Researcher: A tryptophan near the C-terminus stands out in this site on a Sel1 repeat family protein from Spirochaetaceae. The target sequence is: MVDNNKKKTIFNIIPEEGFIKIPKTGSVVVSSGDRVVLVRKANELMNKKDYNGAKRIYLAIEYSAGLIRLGDYYENNGNTLEALKMYKAAKAQAKLENISKKMADVLRVWLKS

The binder is a nanobody, with the starting sequence: QVQLVESGGGVVQAGGSLRLSCAASGSNYNPFRMAWYRQAPGNVRRLVAAILTLLGITNYEDSVRGRFTISRDNAENTVSLQMNSLKPEDTAIYYCNVNTLDELARGGGGSWGQGTQVTVSS

Structure prediction before any mutation:
């Protein structure tokens, strides 16, 4: 249940400039009802290929499944840096270890050349 | 698939400078490694300079260390090679090369530009 008299509206969270500090993982608190609305909105943005819009919402609410989905998108498109940022925010340890193993393998070869 | 366009080559006198640029066009591509290679007439293509984009680690061929600087513009998805104190020995075709992490991990060669001629006269 959302108590609009005591909490920020979800529209204040979604706008780029809003009153929200630039979030790090876990810095924004929203009601359970507002969270569901934000997840739906972010998923719609993903489906429309608005990845930056989806990213802002998933980061703000710490929606791990959405962040992993973004990480997978970035990794499949060769964007290792953004993939790592998303997996770190999602606390997706297995995904981070996979990339770390790949990087270690590449660095080992690189340093011997 | 990514397209690479090198620019900045040309003819310059010894002691001069050139700046090579390589722009990736096309999809949302963010390579893990960007590099410059060169091939002098009658020789094999050799690494000149490389940068690991995530870590910012650079590597240079010994003969260019201190004279050449590789840099990357994250916003423009471009890699540049600032070449100072040029010598006739630097005369070559310079090629841009980019790789994703997966390409490097599999031993793949990544994507190559068409090359740009650099000629350093005495």
């Amino acid at each position: 249940m959302v108590d609009n008299n005591k909490k920020k509206t979800i529209f204040n969270i979604i706008p780029e400039e809003g009153f929200i500090k630039i979030p790090k993982t876990g810095s924004v608190v929203v009601s359970s009802g507002d969270r569901v609305v934000l997840v739906r909105k972010a998923n719609e943005l993903m489906n429309k290929k608005d990845y930056n819009g989806a990213k802002r919402i998933y980061l703000a609410i710490e929606y791990s499944a959405g962040l992993i989905r973004l990480g997978d998108y970035y990794e499949n498109n060769g964007n290792t840096l953004e993939a790592l940022k998303m997996y770190k925010a999602a606390k997706a340890q297995a995904k981070l270890e996979n990339i770390s193993k790949k990087m270690a393998d590449v660095l080992r070869v690189w340093l011997k050349s | 698939q990514v397209q690479l366009v090198e620019s900045g080559g040309g003819v310059v006198q010894a002691g001069g400078s050139l700046r090579l640029s390589c722009a990736a066009s096309g999809s949302n591509y963010n390579p893990f490694r960007m590099a410059w290679y060169r091939q002098a007439p009658g020789n094999v293509r050799r690494l000149v300079a490389a940068i690991l984009t995530l870590l910012g680690i650079t590597n240079y061929e010994d003969s260019v260390r201190g004279r050449f600087t590789i840099s990357r513009d994250n916003a423009e998805n471009t890699v540049s090679l600032q070449m100072n104190s040029l010598k006739p020995e630097d005369t070559a075709i310079y090629y841009c090369n980019v790789n994703t992490l997966d390409e490097l991990a599999r031993g793949g060669g990544g994507s190559w530009g068409q090359g740009t001629q650099v000629t350093v006269s005495s």

How do the two meet?

Modeller: All structures here are computer-generated, and every binding effect is predicted from them, not measured. Numbering runs sequentially along each chain, with no antibody scheme. That tryptophan, target Trp110, lies against binder Arg33, Ala50, Leu52 and Asn59. Binder Phe32 and Leu101 cover target Met103 and Val106, while binder Asn30 and Thr100 meet the target loop at Gly78 and Asn79.

Researcher: Following Ala50Val in CDR2, how does the binder compare with the starting design?

Modeller: It is predicted to bind worse. Ala50 rests against target Trp110, and with valine there is no reliable bound pose. The space may fit a methyl group but not a branched side chain. The starting sequence remains the working design.

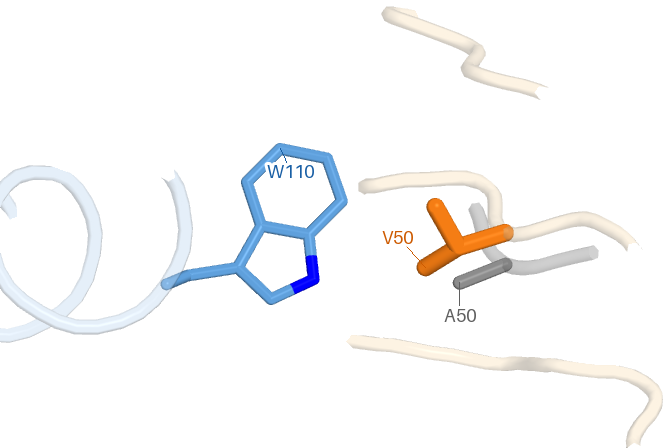
Ala50Val beside target Trp110, with the old side chain gray, the new one orange and the target blue. Each close-up shows one of several predicted models, with close polar atoms joined by dashes; a bond that most other predictions lack is treated as absent in the text.

Researcher: Do Leu54Ser in CDR2 and Leu101Tyr in CDR3 bring about stronger binding?

Modeller: No, predicted binding weakens. Leu54 touches target Leu81, and Leu101 sits against target Lys102, Met103 and Val106. The candidate cannot be placed with confidence. Serine removes nonpolar surface and tyrosine adds bulk, so either could be responsible. Both leucines stay.

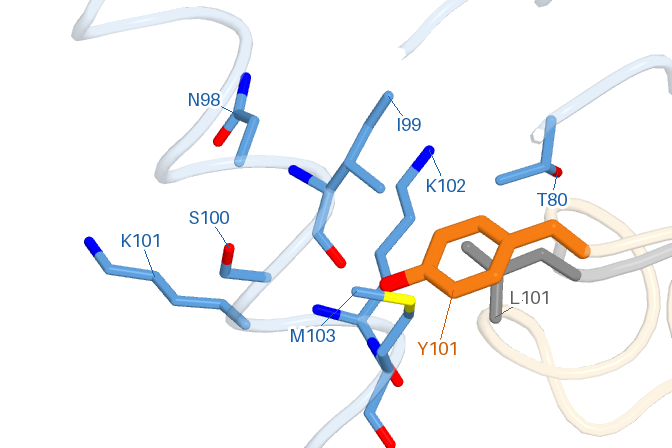
Leu101Tyr laid onto the earlier pose, near target Thr80, Lys102 and Met103.

Researcher: Is Ala105Val in CDR3 expected to increase affinity?

Modeller: Yes, a large increase is expected. Alanine only grazes target Lys102 and Val106, whereas valine settles against Lys102. Lysine has a long hydrocarbon stem beneath its charge, and the added methyl groups probably help cover it. This becomes the working design.

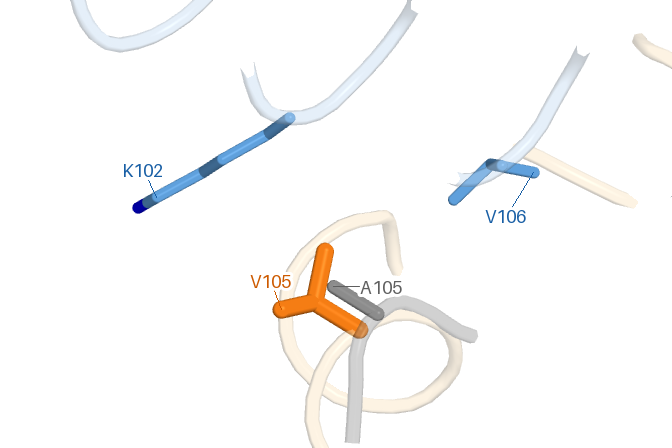
Ala105Val with target Lys102 and Val106.

Researcher: How does Leu52Tyr in CDR2 compare with that design?

Modeller: Its predicted binding is far worse. Leu52 leans on target Trp110, and no dependable pose emerges with tyrosine. A rigid ring may be too large for the space beside the indole, so leucine is kept.

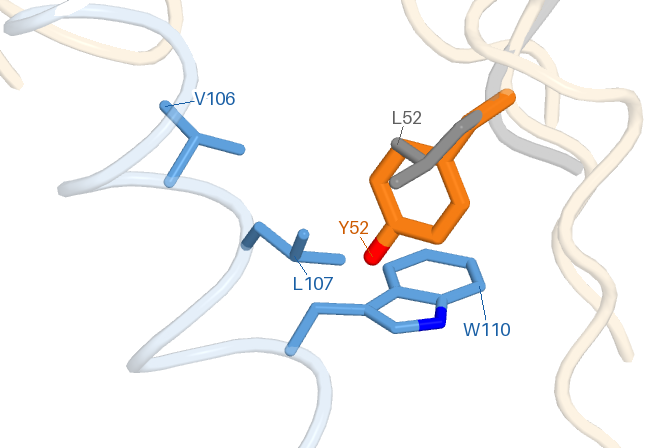
Leu52Tyr laid onto the earlier pose, with target Val106, Leu107 and Trp110.

Researcher: Does Leu54Asn strengthen binding?

Modeller: No, computed binding weakens sharply. In the working design, Leu54 contacts target Thr80 and Leu81, while the asparagine candidate has no trustworthy placement. The two side chains are similar in size, which suggests that a polar amide is a poor match for this patch. The change is dropped.

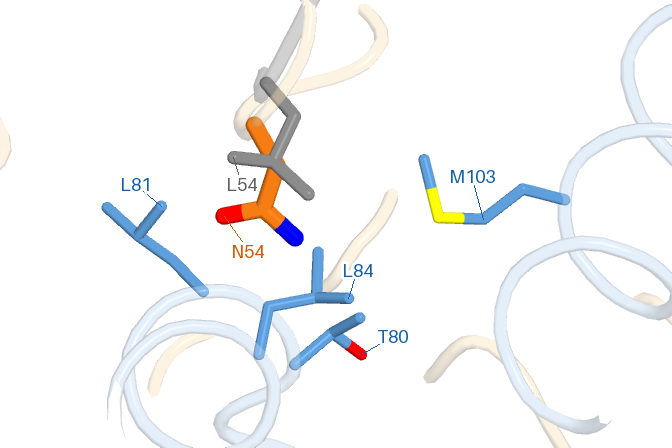
Leu54Asn among target Thr80, Leu81, Leu84 and Met103.

Researcher: Should we expect higher affinity from Ala50Ile?

Modeller: No, a large decrease is expected. Alanine's contact with target Trp110 gives way to an uncertain pose, as it does with valine. Both results suggest there is little room for a bigger, branched group, and Ala50 stays.

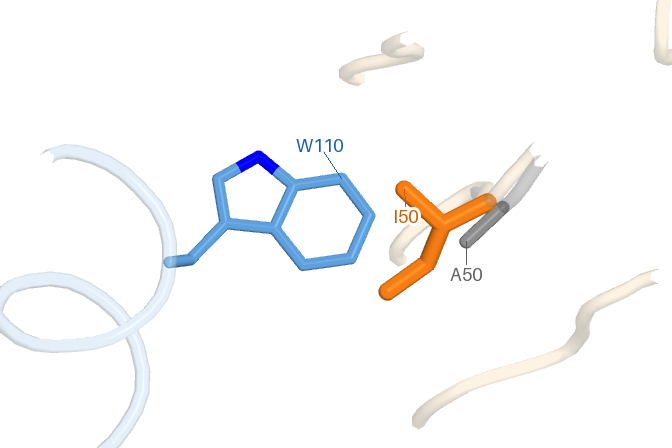
Ala50Ile laid onto the earlier pose beside target Trp110.

Researcher: With Leu54Val and Leu55Tyr together in CDR2, how does the binder fare?

Modeller: It is predicted to bind much worse than the working design. Leu54 covers target Thr80 and Leu81, and Leu55 meets target Leu107. The new contacts cannot be assigned reliably. Valine may fall short, or tyrosine may fit badly, but the pair cannot be separated. Neither is kept.

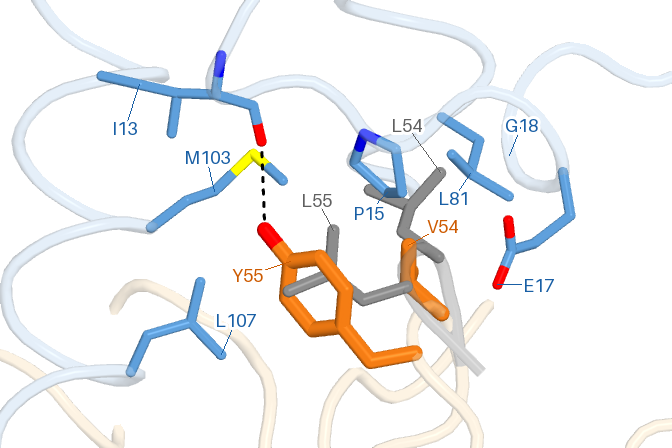
Leu54Val and Leu55Tyr near target Ile13, Leu81, Met103 and Leu107.

Researcher: Does Leu52Trp give stronger binding?

Modeller: No, modelled binding is far weaker. Leucine fits against target Trp110, but tryptophan leaves the binder without a convincing pose. Aromatic rings can stack when space and angle allow, and this position seems not to allow it. Leu52 remains.

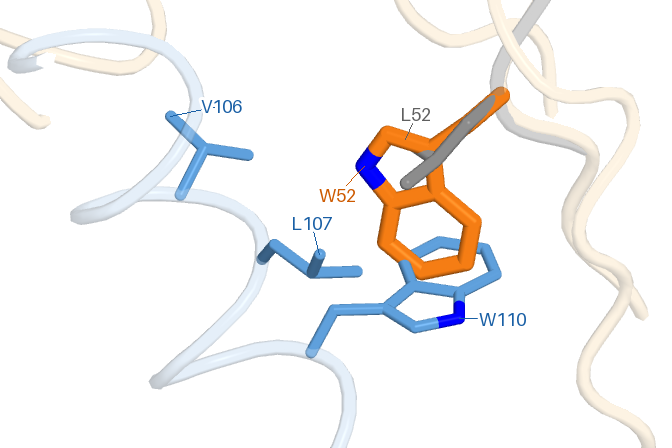
Leu52Trp laid onto the earlier pose, with target Val106, Leu107 and Trp110.

Researcher: Is Leu55Trp expected to raise affinity?

Modeller: Yes, an increase is expected. Tryptophan keeps leucine's contact with target Leu107 and also reaches Met103, plausibly covering more of the helix's nonpolar face. Elsewhere, binder Phe32 and Leu101 gain contact with target Thr80, and binder Asn59 forms a hydrogen bond to target Ser113, although binder Leu54 eases away from target Leu81. Those shifts may contribute too. Trp55 joins the working design.

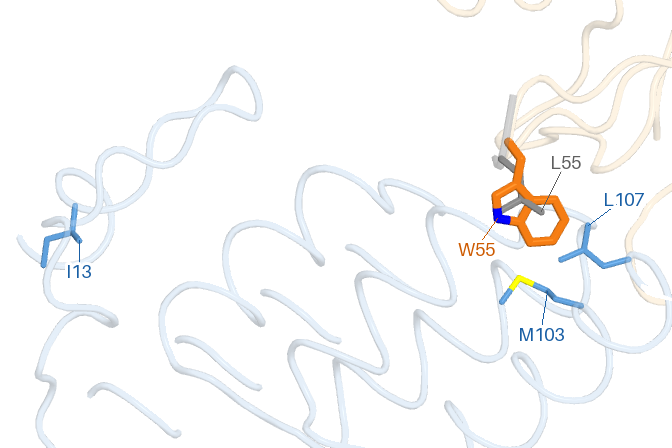
Leu55Trp with target Ile13, Met103 and Leu107.

Researcher: After Asp102Asn in CDR3, how does binding compare?

Modeller: It is predicted to be comparable. Binder Asp102 makes a salt bridge with target Lys102 but also sits near the negative charge of target Glu75. Neutral asparagine makes a hydrogen bond to the lysine instead. Lost attraction and relieved repulsion may roughly cancel, and the working design is unchanged.

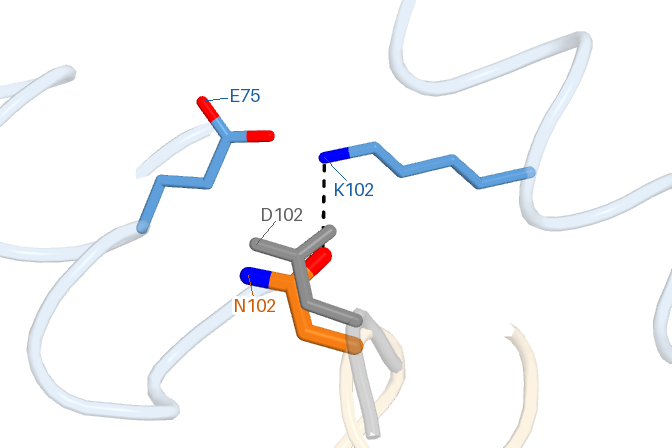
Asp102Asn with target Glu75 and Lys102.

Researcher: Does pairing Asn28Ile in CDR1 with Asp102Asn bring stronger binding?

Modeller: Yes, stronger binding is predicted. Binder Asn28 touches target Tyr73 and Tyr74 and hydrogen-bonds to Tyr73. Isoleucine gives up that bond, keeps both ring contacts and adds target Asn77, while the backbone hydrogen bond to target Asn79 persists. Binder Asn102 again bonds to target Lys102. Since Asp102Asn alone makes little difference, the gain probably comes from Ile28, whose nonpolar surface suits the tyrosines. Both changes carry forward.

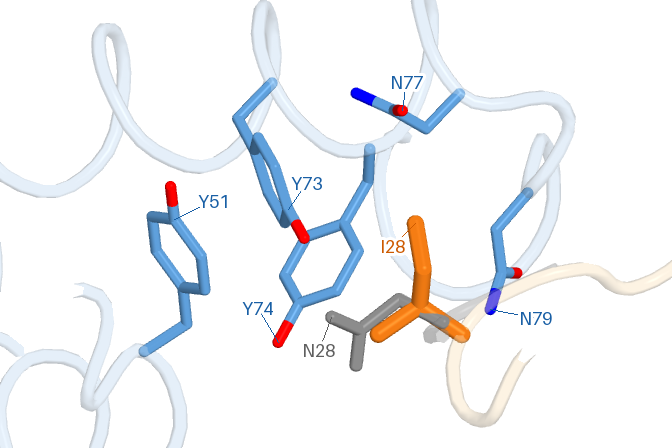
Asn28Ile near target Tyr73, Tyr74, Asn77 and Asn79.

Researcher: Is an affinity gain expected from Gly109Pro in CDR3?

Modeller: No, essentially no change is expected. Neither residue makes lasting contact with the target. Proline restricts the backbone, but that brings no evident benefit here, so glycine stays.

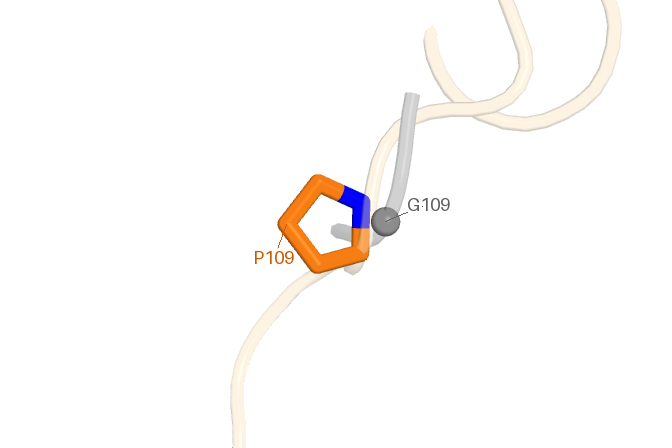
Gly109Pro, with no target residue close enough to be drawn.

Researcher: How does the binder compare following Thr100Ser, also in CDR3?

Modeller: Its computed binding is about the same. Both side chains lie against target Gly78, suggesting that threonine's extra methyl group adds little. The working design stays as it is.

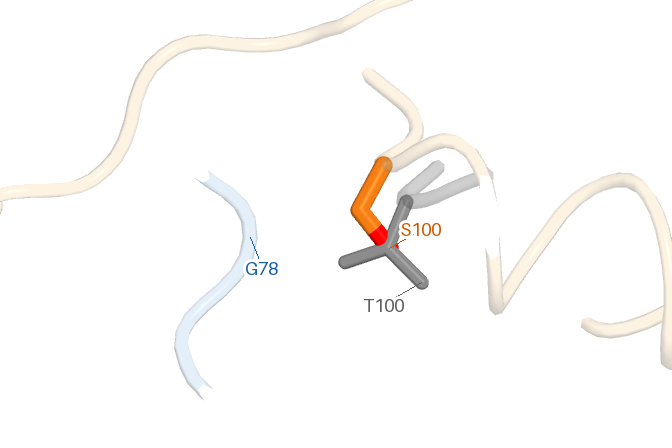
Thr100Ser beside target Gly78.

Researcher: Do Leu54Met, Asn99Ala and Thr100Ser together strengthen binding?

Modeller: Yes, predicted binding strengthens. By now Leu54 only brushes target Leu81 and Met103, and the longer, flexible methionine restores packing against Leu81. Binder position 99, in CDR3, has no persistent target contact before or after, and Ser100 still meets target Gly78. Methionine offers the most visible explanation, but an indirect effect of Ala99 on the loop cannot be excluded. All three enter the working design.

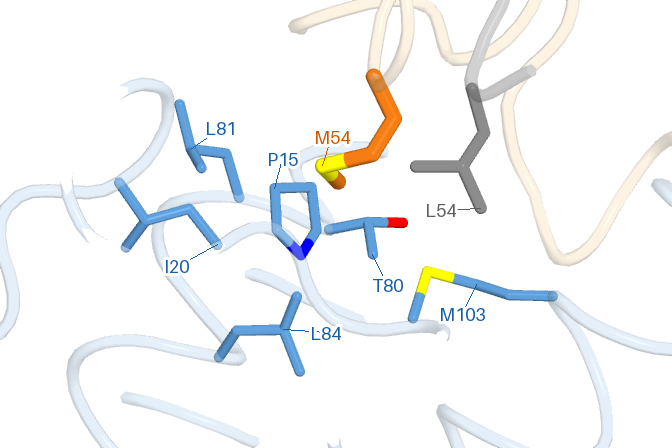
Leu54Met near target Thr80, Leu81, Leu84 and Met103.

Researcher: Is Leu52Phe expected to improve affinity?

Modeller: No, a steep decrease is expected. Leucine's contact with target Trp110 is again replaced by an unresolved pose. Phenylalanine lacks tyrosine's hydroxyl, so ring size or shape is the likelier problem shared by the three aromatics. Leucine is retained.

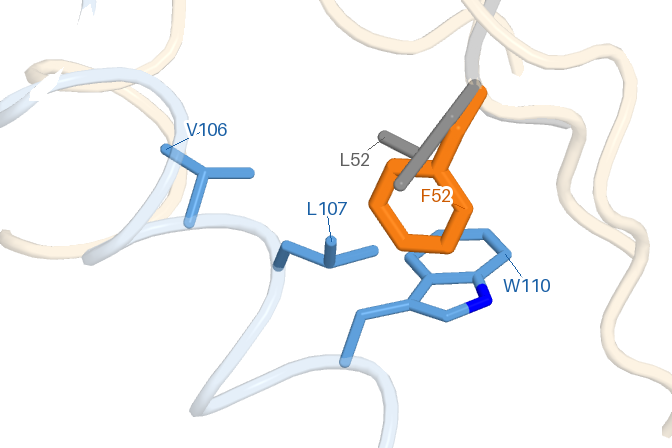
Leu52Phe laid onto the earlier pose, with target Val106, Leu107 and Trp110.

Researcher: How does a candidate with Tyr29His and Phe32Leu in CDR1, plus Ile51Tyr in CDR2, compare?

Modeller: It is predicted to bind far worse. Binder Tyr29 rests on target Gly78, whereas histidine only skims Asn77. Binder Phe32 spans target Thr80, Met103 and Val106, but leucine keeps just Val106. Binder position 51 hardly reaches target Trp110 either way. Binder Ile28 also loses its packing against target Tyr73, Tyr74 and Asn77, although binder Asn30 gains a hydrogen bond to target Asn79. Poorer CDR1 packing probably explains the drop, but no single change can be blamed. None is kept.

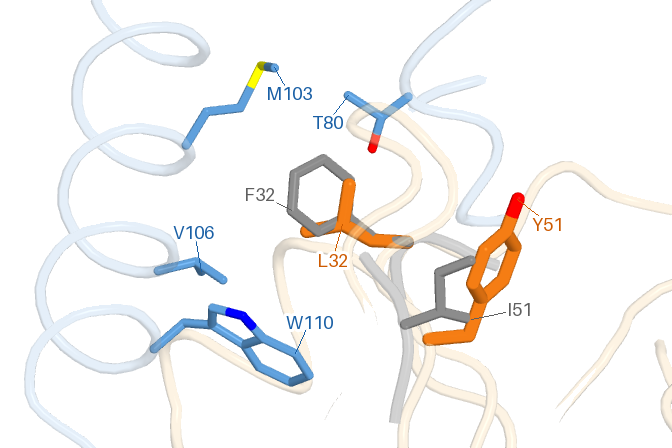
Phe32Leu and Ile51Tyr with target Thr80, Met103, Val106 and Trp110.

Researcher: Do Ile51Leu, Leu52Val and Asn102Gln bring about stronger binding?

Modeller: No, modelled binding weakens. Binder position 51 remains at the fringe of target Trp110, while Val52 keeps the Trp110 contact and adds target Leu107. Gln102 lies against target Glu75, giving up asparagine's hydrogen bond to target Lys102. Binder Met54 gains target Leu84, but binder Ile57 loses Trp110 and Asn59 loses its bond to target Ser113. The losses may outweigh the new packing, though the changes are not isolated. The working design stands.

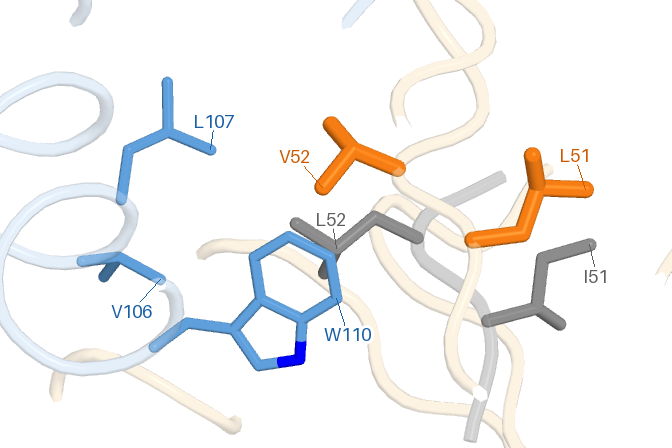
Leu52Val and Ile51Leu with target Val106, Leu107 and Trp110.

Researcher: Are Tyr29Gln and Asn102His expected to increase affinity?

Modeller: No, a large decrease is expected. Binder Tyr29 covers target Gly78 and binder Asn102 bonds to target Lys102, while this candidate has no credible bound arrangement. Disturbing either contact could matter, but the cause remains unclear. Both changes are set aside.

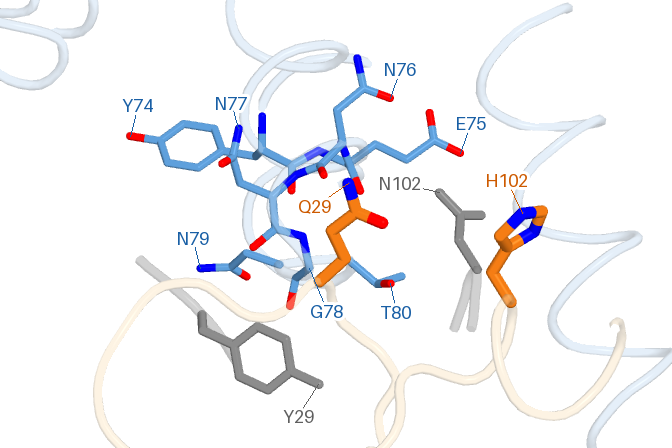
Asn102His and Tyr29Gln laid onto the earlier pose, near target Glu75, Asn77 and Gly78.

Researcher: Which design comes out best overall?

Modeller: The one carrying Asn28Ile, Leu54Met, Leu55Trp, Asn99Ala, Thr100Ser, Asp102Asn and Ala105Val. It is predicted to bind far better than the start, with a confidently modelled interface. Its sequence is: QVQLVESGGGVVQAGGSLRLSCAASGSIYNPFRMAWYRQAPGNVRRLVAAILTMWGITNYEDSVRGRFTISRDNAENTVSLQMNSLKPEDTAIYYCNVASLNELVRGGGGSWGQGTQVTVSS

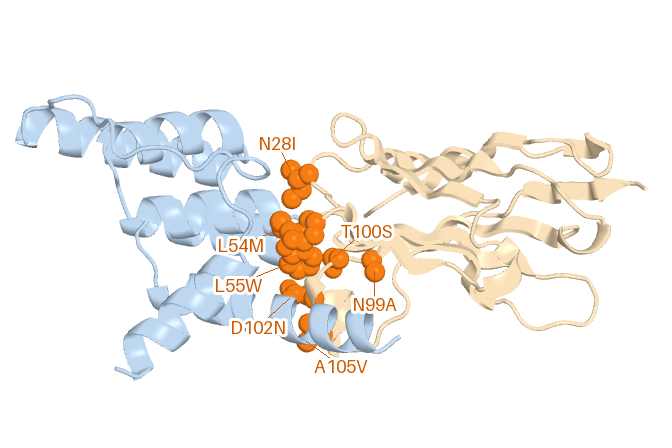
The whole final complex, with the target pale blue, the binder pale orange and the side chains that differ from the start as orange spheres.

Researcher: What does this target want from a binder?

Modeller: Around target Trp110, the predictions favor a small alanine at binder position 50 and leucine at 52, alongside Arg33, Ile57 and Asn59. Larger nonpolar groups are favored nearby. Binder Trp55 covers target Ile13, Met103 and Leu107 and hydrogen-bonds to the Ile13 backbone, while binder Val105 meets target Lys102. Position 54 appears to suit leucine or methionine facing target Leu81, and position 28 an isoleucine against target Tyr73 and Tyr74.

The favored design also retains Tyr29 on target Gly78, and Phe32 and Leu101 across target Thr80, Met103 and Val106, though these are only changed in combinations. Binder position 102 accepts aspartate or asparagine as a partner for target Lys102, and position 100 accepts threonine or serine. The predictions argue against branched side chains at 50, aromatic rings at 52 and small polar residues at 54.